The target is a PilZ domain-containing protein from Microbacteriaceae.

Target sequence: MTTTRPDEIRPDKATPTEPLAYPVPFLFDRSAPPRYRLRNASLETLTGIRFSLLGAGSMPVQAPITLGPGETAEIRIHGNDLARSTVLVVRWHRDNGDEYLWRASF

Starting nanobody, numbered sequentially along the chain: EVQLVESGGGLVQPGGSLTLSCAASGSTISTMAMAWYRQAPGKKRELVAGIVPSGRPTYMDSVKGRFTISRDNAKNSVYLQMNSLRAEDTAVYYCAALNLLSWGKDYWGQGTLVTVSS

Predicted starting complex, target first:
Amino acid sequence: MTTTRPDEIRPDKATPTEPLAYPVPFLFDRSAPPRYRLRNASLETLTGIRFSLLGAGSMPVQAPITLGPGETAEIRIHGNDLARSTVLVVRWHRDNGDEYLWRASF
Amino acid sequence: EVQLVESGGGLVQPGGSLTLSCAASGSTISTMAMAWYRQAPGKKRELVAGIVPSGRPTYMDSVKGRFTISRDNAKNSVYLQMNSLRAEDTAVYYCAALNLLSWGKDYWGQGTLVTVSS
């Protein structure tokens, strides 16, 4: 037994009163390769959403997309060991025009 | 499963007010984001206002200061107070329960028509 999946919420001592950081607004569904899904888990419309891979694997070139709250994009990504070899890079804009980036593991 | 029923739509003059209500049944909405969308003739459906489970609201720019979204989890209900109504607010308004923090199903009402007629 060498694999650990920590689902446990760890208590943190820092309870800041400062404004919260902007959390990643996506849920990434890895359950049915080569079909992956990305859901906008925020109440904002996110625009200019673009995908790329760092590492092995392939996916079709896509035009940037827009996702409203709760909307889902399907991405087909092919590769033999994406969890060990590849990162999905997700870029998007918030409604204020600022660009953000998230590196999602497989 | 959640069923959503909107009410409160109708005909109103510019500058008038309406309160939309959305009653949920079947399951509690306390952990779901709730939203009002609208769809005007010839336009895509657009988010008007949303409210997270903690009660923090968001609004589209054109309704800020005029519309107020609220939720009452004890009554399993969501409201949209619409003030200073304009002709461009004419649309069918839909209540939605969004399961944003999971892959759970989203739920939609049948819509209620708001007509702002000058």
């Amino acid at each position: 037994m060498t694999t650990t999946r920590p689902d446990e919420i760890r208590p943190d001592k820092a309870t800041p009163t400062e404004p919260l950081a902007y959390p990643v607004p996506f849920l990434f569904d890895r359950s049915a390769p080569p079909r992956y899904r990305l859901r906008n888990a925020s109440l904002e419309t996110l625009t200019g959403i673009r995908f790329s891979l760092l590492g092995a694997g392939s996916m079709p070139v896509q035009a940037p997309i827009t996702l409203g709250p709760g909307e889902t994009a399907e991405i087909r990504i092919h590769g033999n060991d994406l969890a060990r070899s590849t990162v999905l890079v997700v870029r998007w804009h918030r409604d204020n025009g600022d660009e953000y980036l998230w590196r999602a593991s497989f | 499963e959640v069923q959503l029923v909107e009410s409160g739509g109708g005909l109103v003059q510019p500058g008038g007010s309406l309160t939309l209500s959305c009653a949920a049944s079947g399951s509690t909405i306390s952990t779901m984001a709730m939203a009002w969308y609208r769809q005007a003739p010839g336009k895509k459906r657009e988010l008007v206002a949303g409210i997270v489970p903690s009660g923090r609201p968001t609004y589209m720019d054109s309704v800020k200061g005029r519309f107020t979204i609220s939720r009452d989890n004890a009554k399993n209900s969501v409201y949209l107070q619409m003030n200073s109504l304009r002709a461009e607010d004419t649309a069918v308004y839909y209540c939605a329960a969004l399961n944003l923090l999971s892959w759970g199903k989203d739920y939609w009402g049948q819509g209620t028509l708001v007509t702002v007629s000058s």

All structures, and all verdicts on whether a mutation strengthens, weakens or maintains binding, are computed rather than measured.

The first candidate combines I51L, N99S and W103R. The nanobody's Ile51 (CDR2) grazes target Leu43, Asn99 (CDR3) grazes target Arg39, and Trp103 (CDR3) lies across the target's strand residues Leu27, Asp29, Arg37, Leu38, Arg39 and Thr72. Predicted affinity falls sharply, and no reliable complex is modelled. Placing an arginine beside two target arginines may cause repulsion, although the mutations are not tested separately.

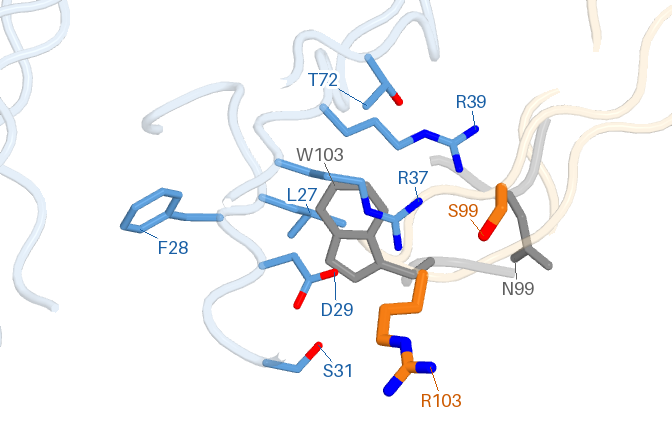
W103R and N99S overlaid on the parent pose near target Leu27, Arg37 and Arg39, with old side chains gray, new ones orange and target residues blue. Each close-up shows one of several predicted models, with close polar atoms joined by dashes; only those that persist from model to model count as bonds in the text.

G50D and G104A replace two binder glycines that lightly touch target Leu43 and Arg39, respectively. This candidate is a much poorer predicted binder, with an uncertain placement. One or both sites may lack room for a side chain.

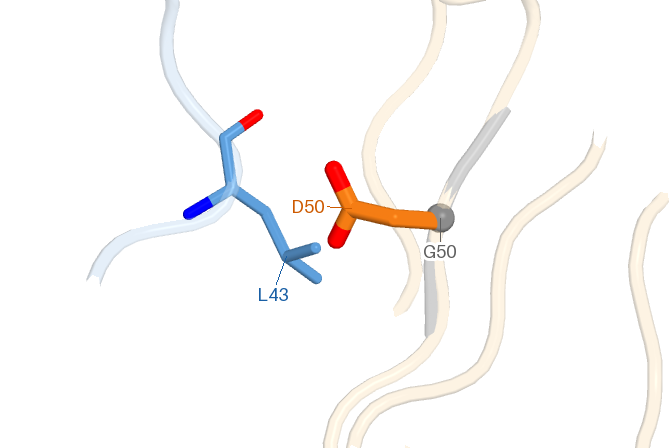
G50D overlaid on the parent pose beside target Leu43.

S102V changes a CDR3 serine that skims target Leu27 and Arg39, while W103Y replaces the tryptophan covering the strands. Predicted affinity drops steeply. No dependable pose emerges, but the tyrosine hydroxyl may suit that surface badly.

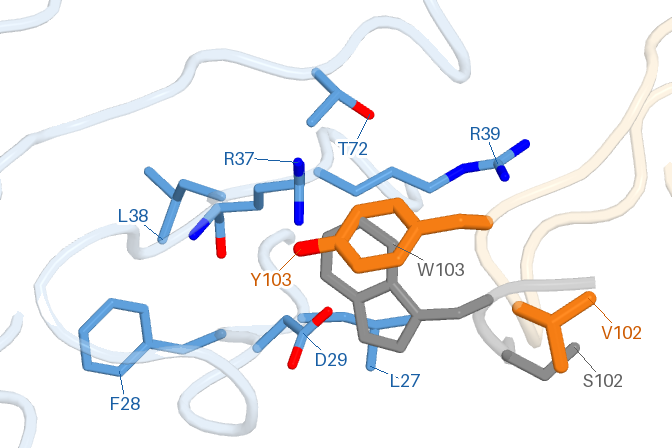
W103Y and S102V with target Leu27, Asp29, Arg37 and Arg39.

L100Y alters the CDR3 leucine resting against the target loop of Ala41, Ser42 and Leu43. The result is a poorer predicted binder whose contacts cannot be assigned. The ring is plausibly too bulky for the space leucine occupies.

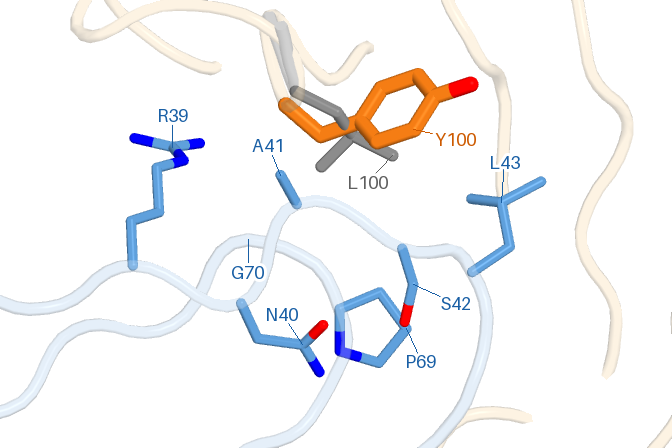
L100Y beside target Ala41, Ser42 and Leu43.

N99Y and G104S enlarge two binder residues in marginal contact with target Arg39. Predicted affinity falls, and the binding geometry is unresolved. Either crowding or lost glycine flexibility could disturb CDR3.

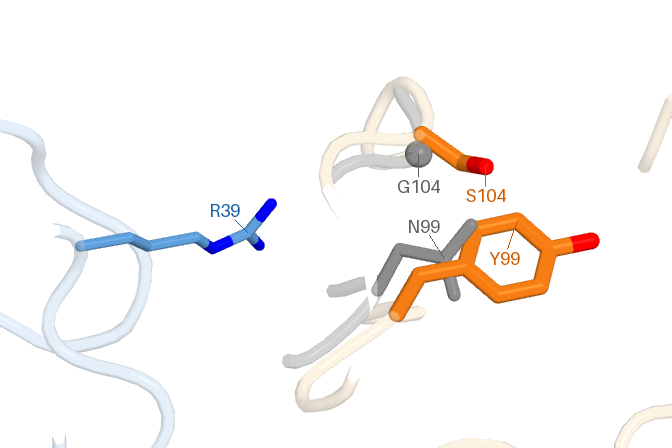
N99Y and G104S around target Arg39.

In CDR2, V52Y replaces a valine that leans on target Leu43. Predicted affinity rises, and this candidate becomes the parent sequence. Tyr52 keeps that contact, reaches target Ser42 and hydrogen-bonds to the Leu43 backbone. The longer side chain probably helps by adding a polar anchor to the nonpolar packing.

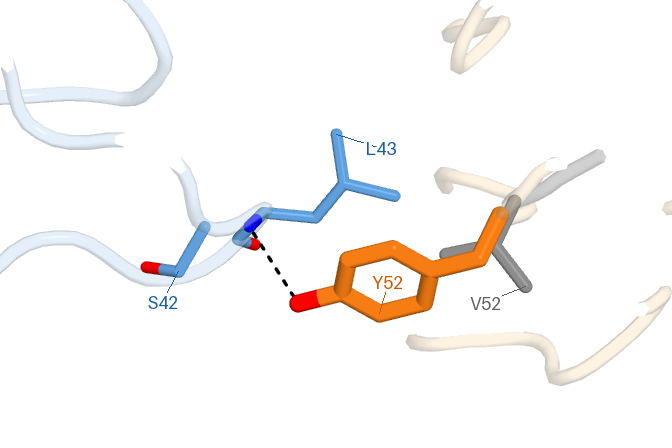
V52Y with target Ser42 and Leu43.

L100E puts an acid in place of the leucine nestled against target Ala41, Ser42 and Leu43. The candidate is a far poorer predicted binder and has no credible pose. Burying a carboxylate against this largely nonpolar patch would likely cost it its hydration with little in return.

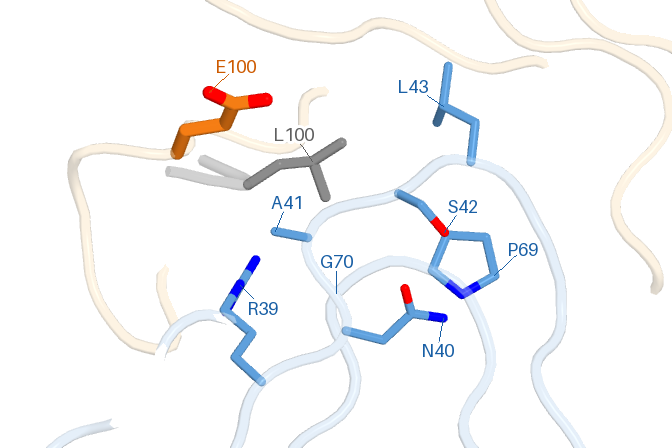
L100E overlaid on the parent pose near target Ala41, Ser42 and Leu43.

Y52R, W103V and G104A together change the tyrosine bonded to target Leu43, the tryptophan on the strands and the glycine beside target Arg39. A large fall in predicted affinity follows, leaving the interface undefined. Losing both aromatic contacts is a reasonable explanation, though individual effects are unknown.

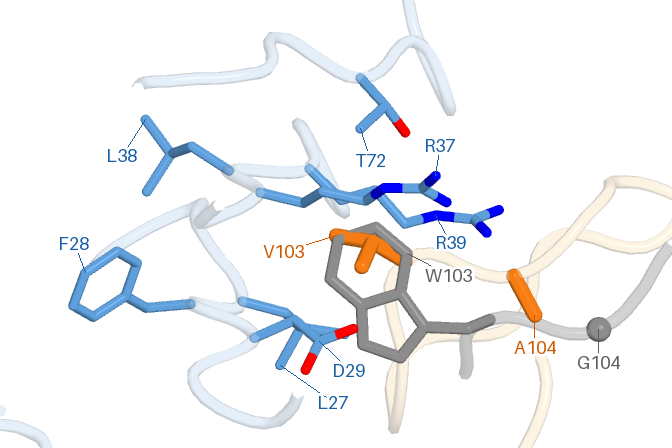
W103V and G104A with target Leu27, Arg37 and Arg39.

The next candidate carries A33V, N99I and W103Q. In the parent sequence, Ala33 (CDR1) contacts target Leu43, Asn99 has a backbone hydrogen bond with target Arg39, and Trp103 spans the strands. Predicted affinity is much lower, with no trustworthy pose. Flexible, polar glutamine may be a weak substitute for a flat ring, and the other mutations could add crowding.

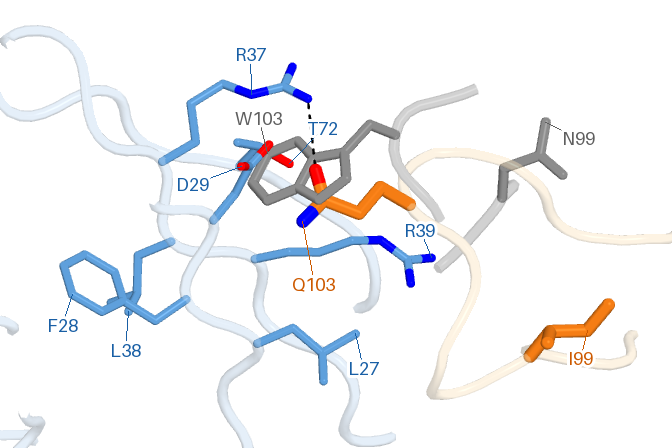
W103Q and N99I with target Leu27, Asp29, Arg37 and Arg39.

N99E and W103F again alter the asparagine bonded to target Arg39 and the strand-covering tryptophan. This pair gives a better predicted binder and is carried forward. Glu99 retains the backbone bond, and Phe103 keeps the tryptophan's partners except target Leu38. Elsewhere, binder Leu98 meets target Pro69, binder Leu101 meets target Pro6, and binder Ser102 gains a backbone hydrogen bond with target Arg39. A smaller ring may let CDR3 settle more closely, but neither mutation can be credited alone.

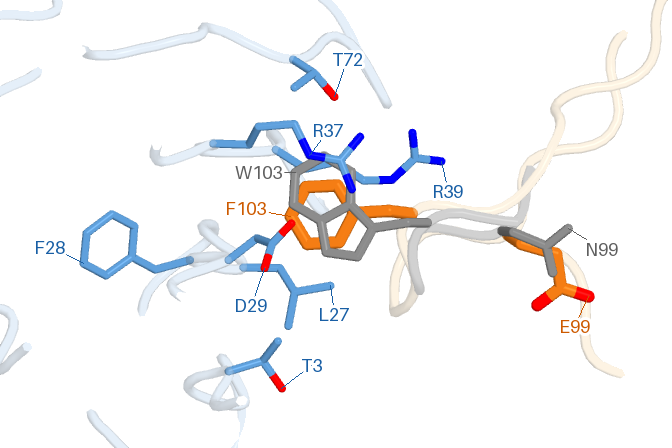
W103F and N99E with target Leu27, Asp29, Arg37, Arg39 and Thr72.

Y52F removes only the hydroxyl from the tyrosine that touches target Ser42 and bonds to the Leu43 backbone. Predicted affinity falls substantially. Phe52 still rests on Leu43, but the hydrogen bond and the Ser42 contact are gone. This suggests that tyrosine's advantage depends on its hydroxyl, and that a ring alone is insufficient.

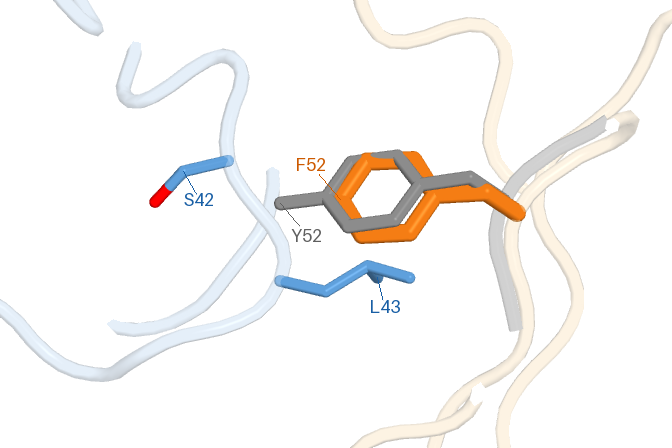
Y52F beside target Ser42 and Leu43.

A33P and E99R replace the alanine against target Leu43 and the glutamate sharing a backbone bond with target Arg39. The candidate is a much poorer predicted binder. Both contacts persist, and binder Gly104 gains a backbone bond with Arg39, but binder Leu98 leaves target Pro69. These small shifts hardly explain the size of the loss; charge repulsion near Arg39 or proline strain in CDR1 might contribute.

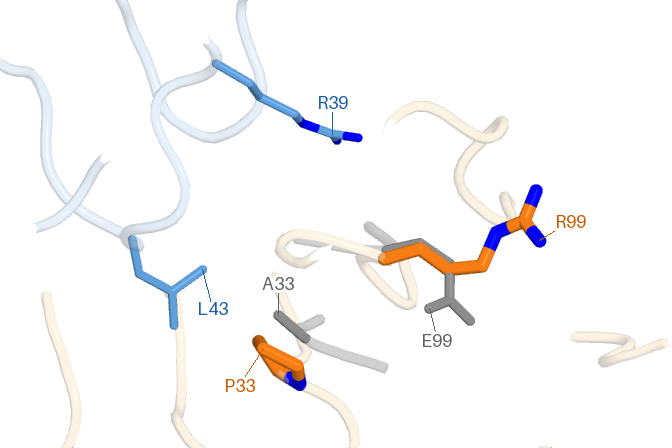
A33P and E99R with target Arg39 and Leu43.

Within CDR2, G50K and Y52W enlarge the glycine bordering target Leu43 and the tyrosine bonded to it. Predicted affinity drops far below that of the parent sequence, and the nanobody cannot be placed reliably. Tryptophan lacks the tyrosine hydroxyl, and lysine may not fit where glycine sits.

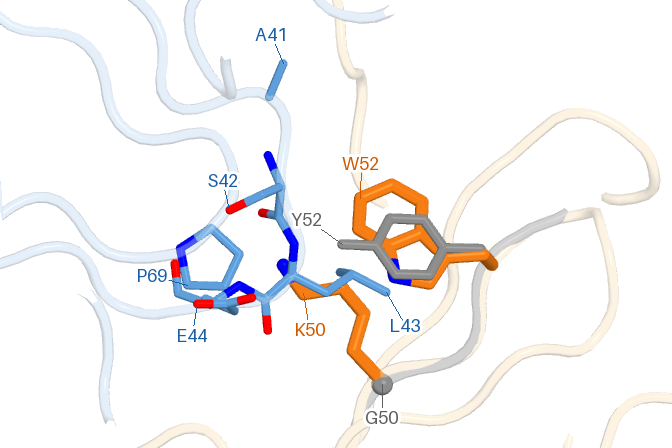
Y52W and G50K overlaid on the parent pose near target Ser42, Leu43 and Glu44.

F103Y adds a hydroxyl to the ring lying on target Leu27, Asp29, Arg37, Arg39 and Thr72. It yields a far poorer predicted binder. Tyr103 hydrogen-bonds to the backbones of Leu27 and Arg37 but no longer packs against Leu27. The new bonds may not repay the lost packing and the cost of stripping water from the hydroxyl.

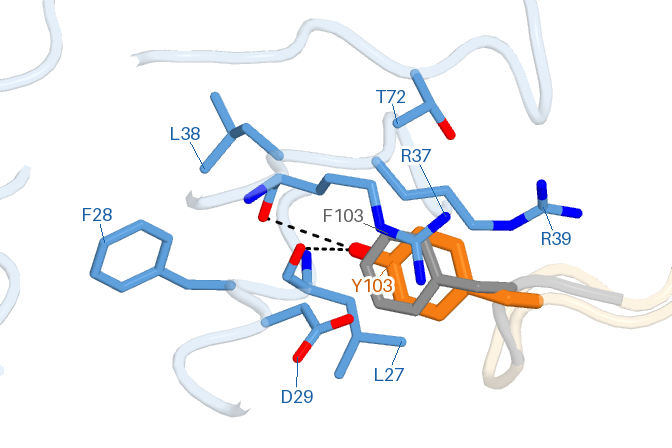
F103Y among target Leu27, Asp29, Arg37, Arg39 and Thr72.

Y52K, L98F and L100Y all affect contacts with target loops: binder Tyr52 sits on Ser42 and Leu43, binder Leu98 on Pro69, and binder Leu100 on Ala41 through Leu43, with a backbone bond to target Arg39. Predicted affinity falls steeply, and no convincing complex results. This is consistent with the separate penalties for removing the Tyr52 hydroxyl and for L100Y; the effect of L98F is unknown.

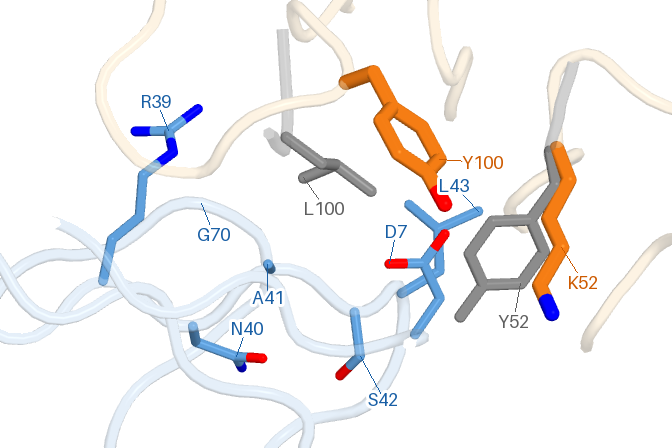
L100Y and Y52K overlaid on the parent pose near target Ala41, Ser42 and Leu43.

In CDR3, E99N is combined with K105P and D106N. Binder Glu99 has its backbone bond with target Arg39, Lys105 makes no lasting target contact, and Asp106 forms a salt bridge with the same arginine. Predicted affinity rises, and the mutations are kept. Asn99 preserves the backbone bond, while Asn106 trades the salt bridge for a hydrogen bond to the backbone of target Gly70. Binder Phe103 extends to target Phe28 and Leu38, and binder Gly104 gains a backbone bond with Arg39, although binder Leu101 loses target Pro6. Proline may hold the loop in a closer-fitting shape, but its contribution is not isolated.

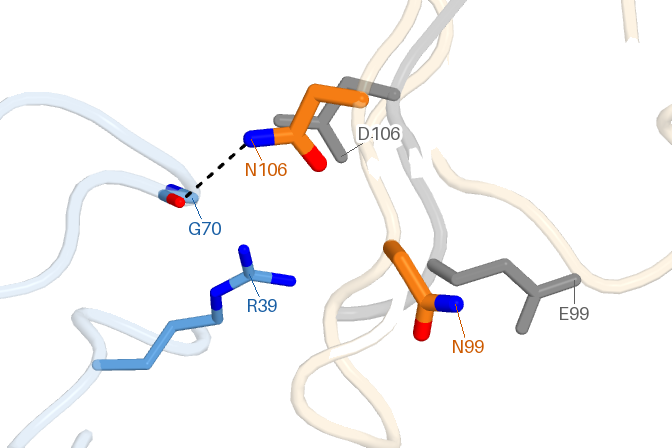
D106N and E99N with target Arg39 and Gly70.

This last candidate ranks highest and is a far better predicted binder than the starting nanobody, from which it differs by V52Y, W103F, K105P and D106N.

Final sequence: EVQLVESGGGLVQPGGSLTLSCAASGSTISTMAMAWYRQAPGKKRELVAGIYPSGRPTYMDSVKGRFTISRDNAKNSVYLQMNSLRAEDTAVYYCAALNLLSFGPNYWGQGTLVTVSS

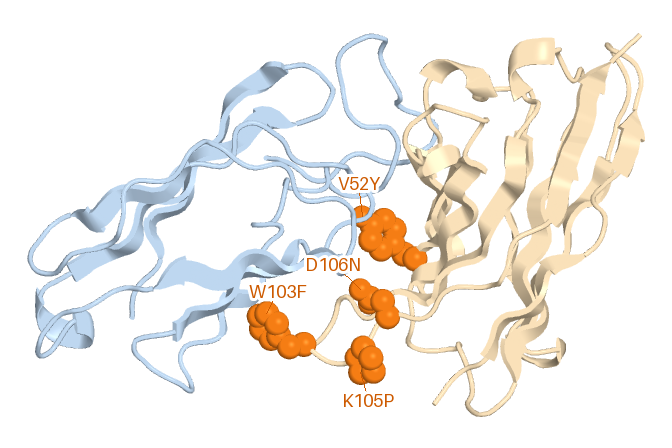
The final complex, with the target pale blue, the binder pale orange and side chains that differ from the start as orange spheres.

The predictions favor a binder that engages both the target's Ala41 to Leu43 loop and its neighbouring strands. At the loop, they prefer tyrosine at binder position 52, for its hydrogen bond to the target backbone, and leucine at 100, with Ala33 alongside. On the strands, they prefer an aromatic ring without a hydroxyl at binder position 103, phenylalanine in the best design. The same hydroxyl thus appears to help at 52 and harm at 103. Around these anchors, the binder's framework Leu47 and CDR3 Leu98 cover target Pro69, while its Asn99, Ser102 and Gly104 hold target Arg39 through backbone hydrogen bonds. Binder Pro105 and Asn106 are favored as a set with Asn99, even at the expense of a salt bridge.

The predictions argue against phenylalanine at 52, glutamate or tyrosine at 100, and tyrosine at 103. Less certainly, because they appear only in combinations, they also disfavor non-aromatic residues at 103, charged residues at 50, arginine at 99 and replacement of the binder's Ala33 or Gly104.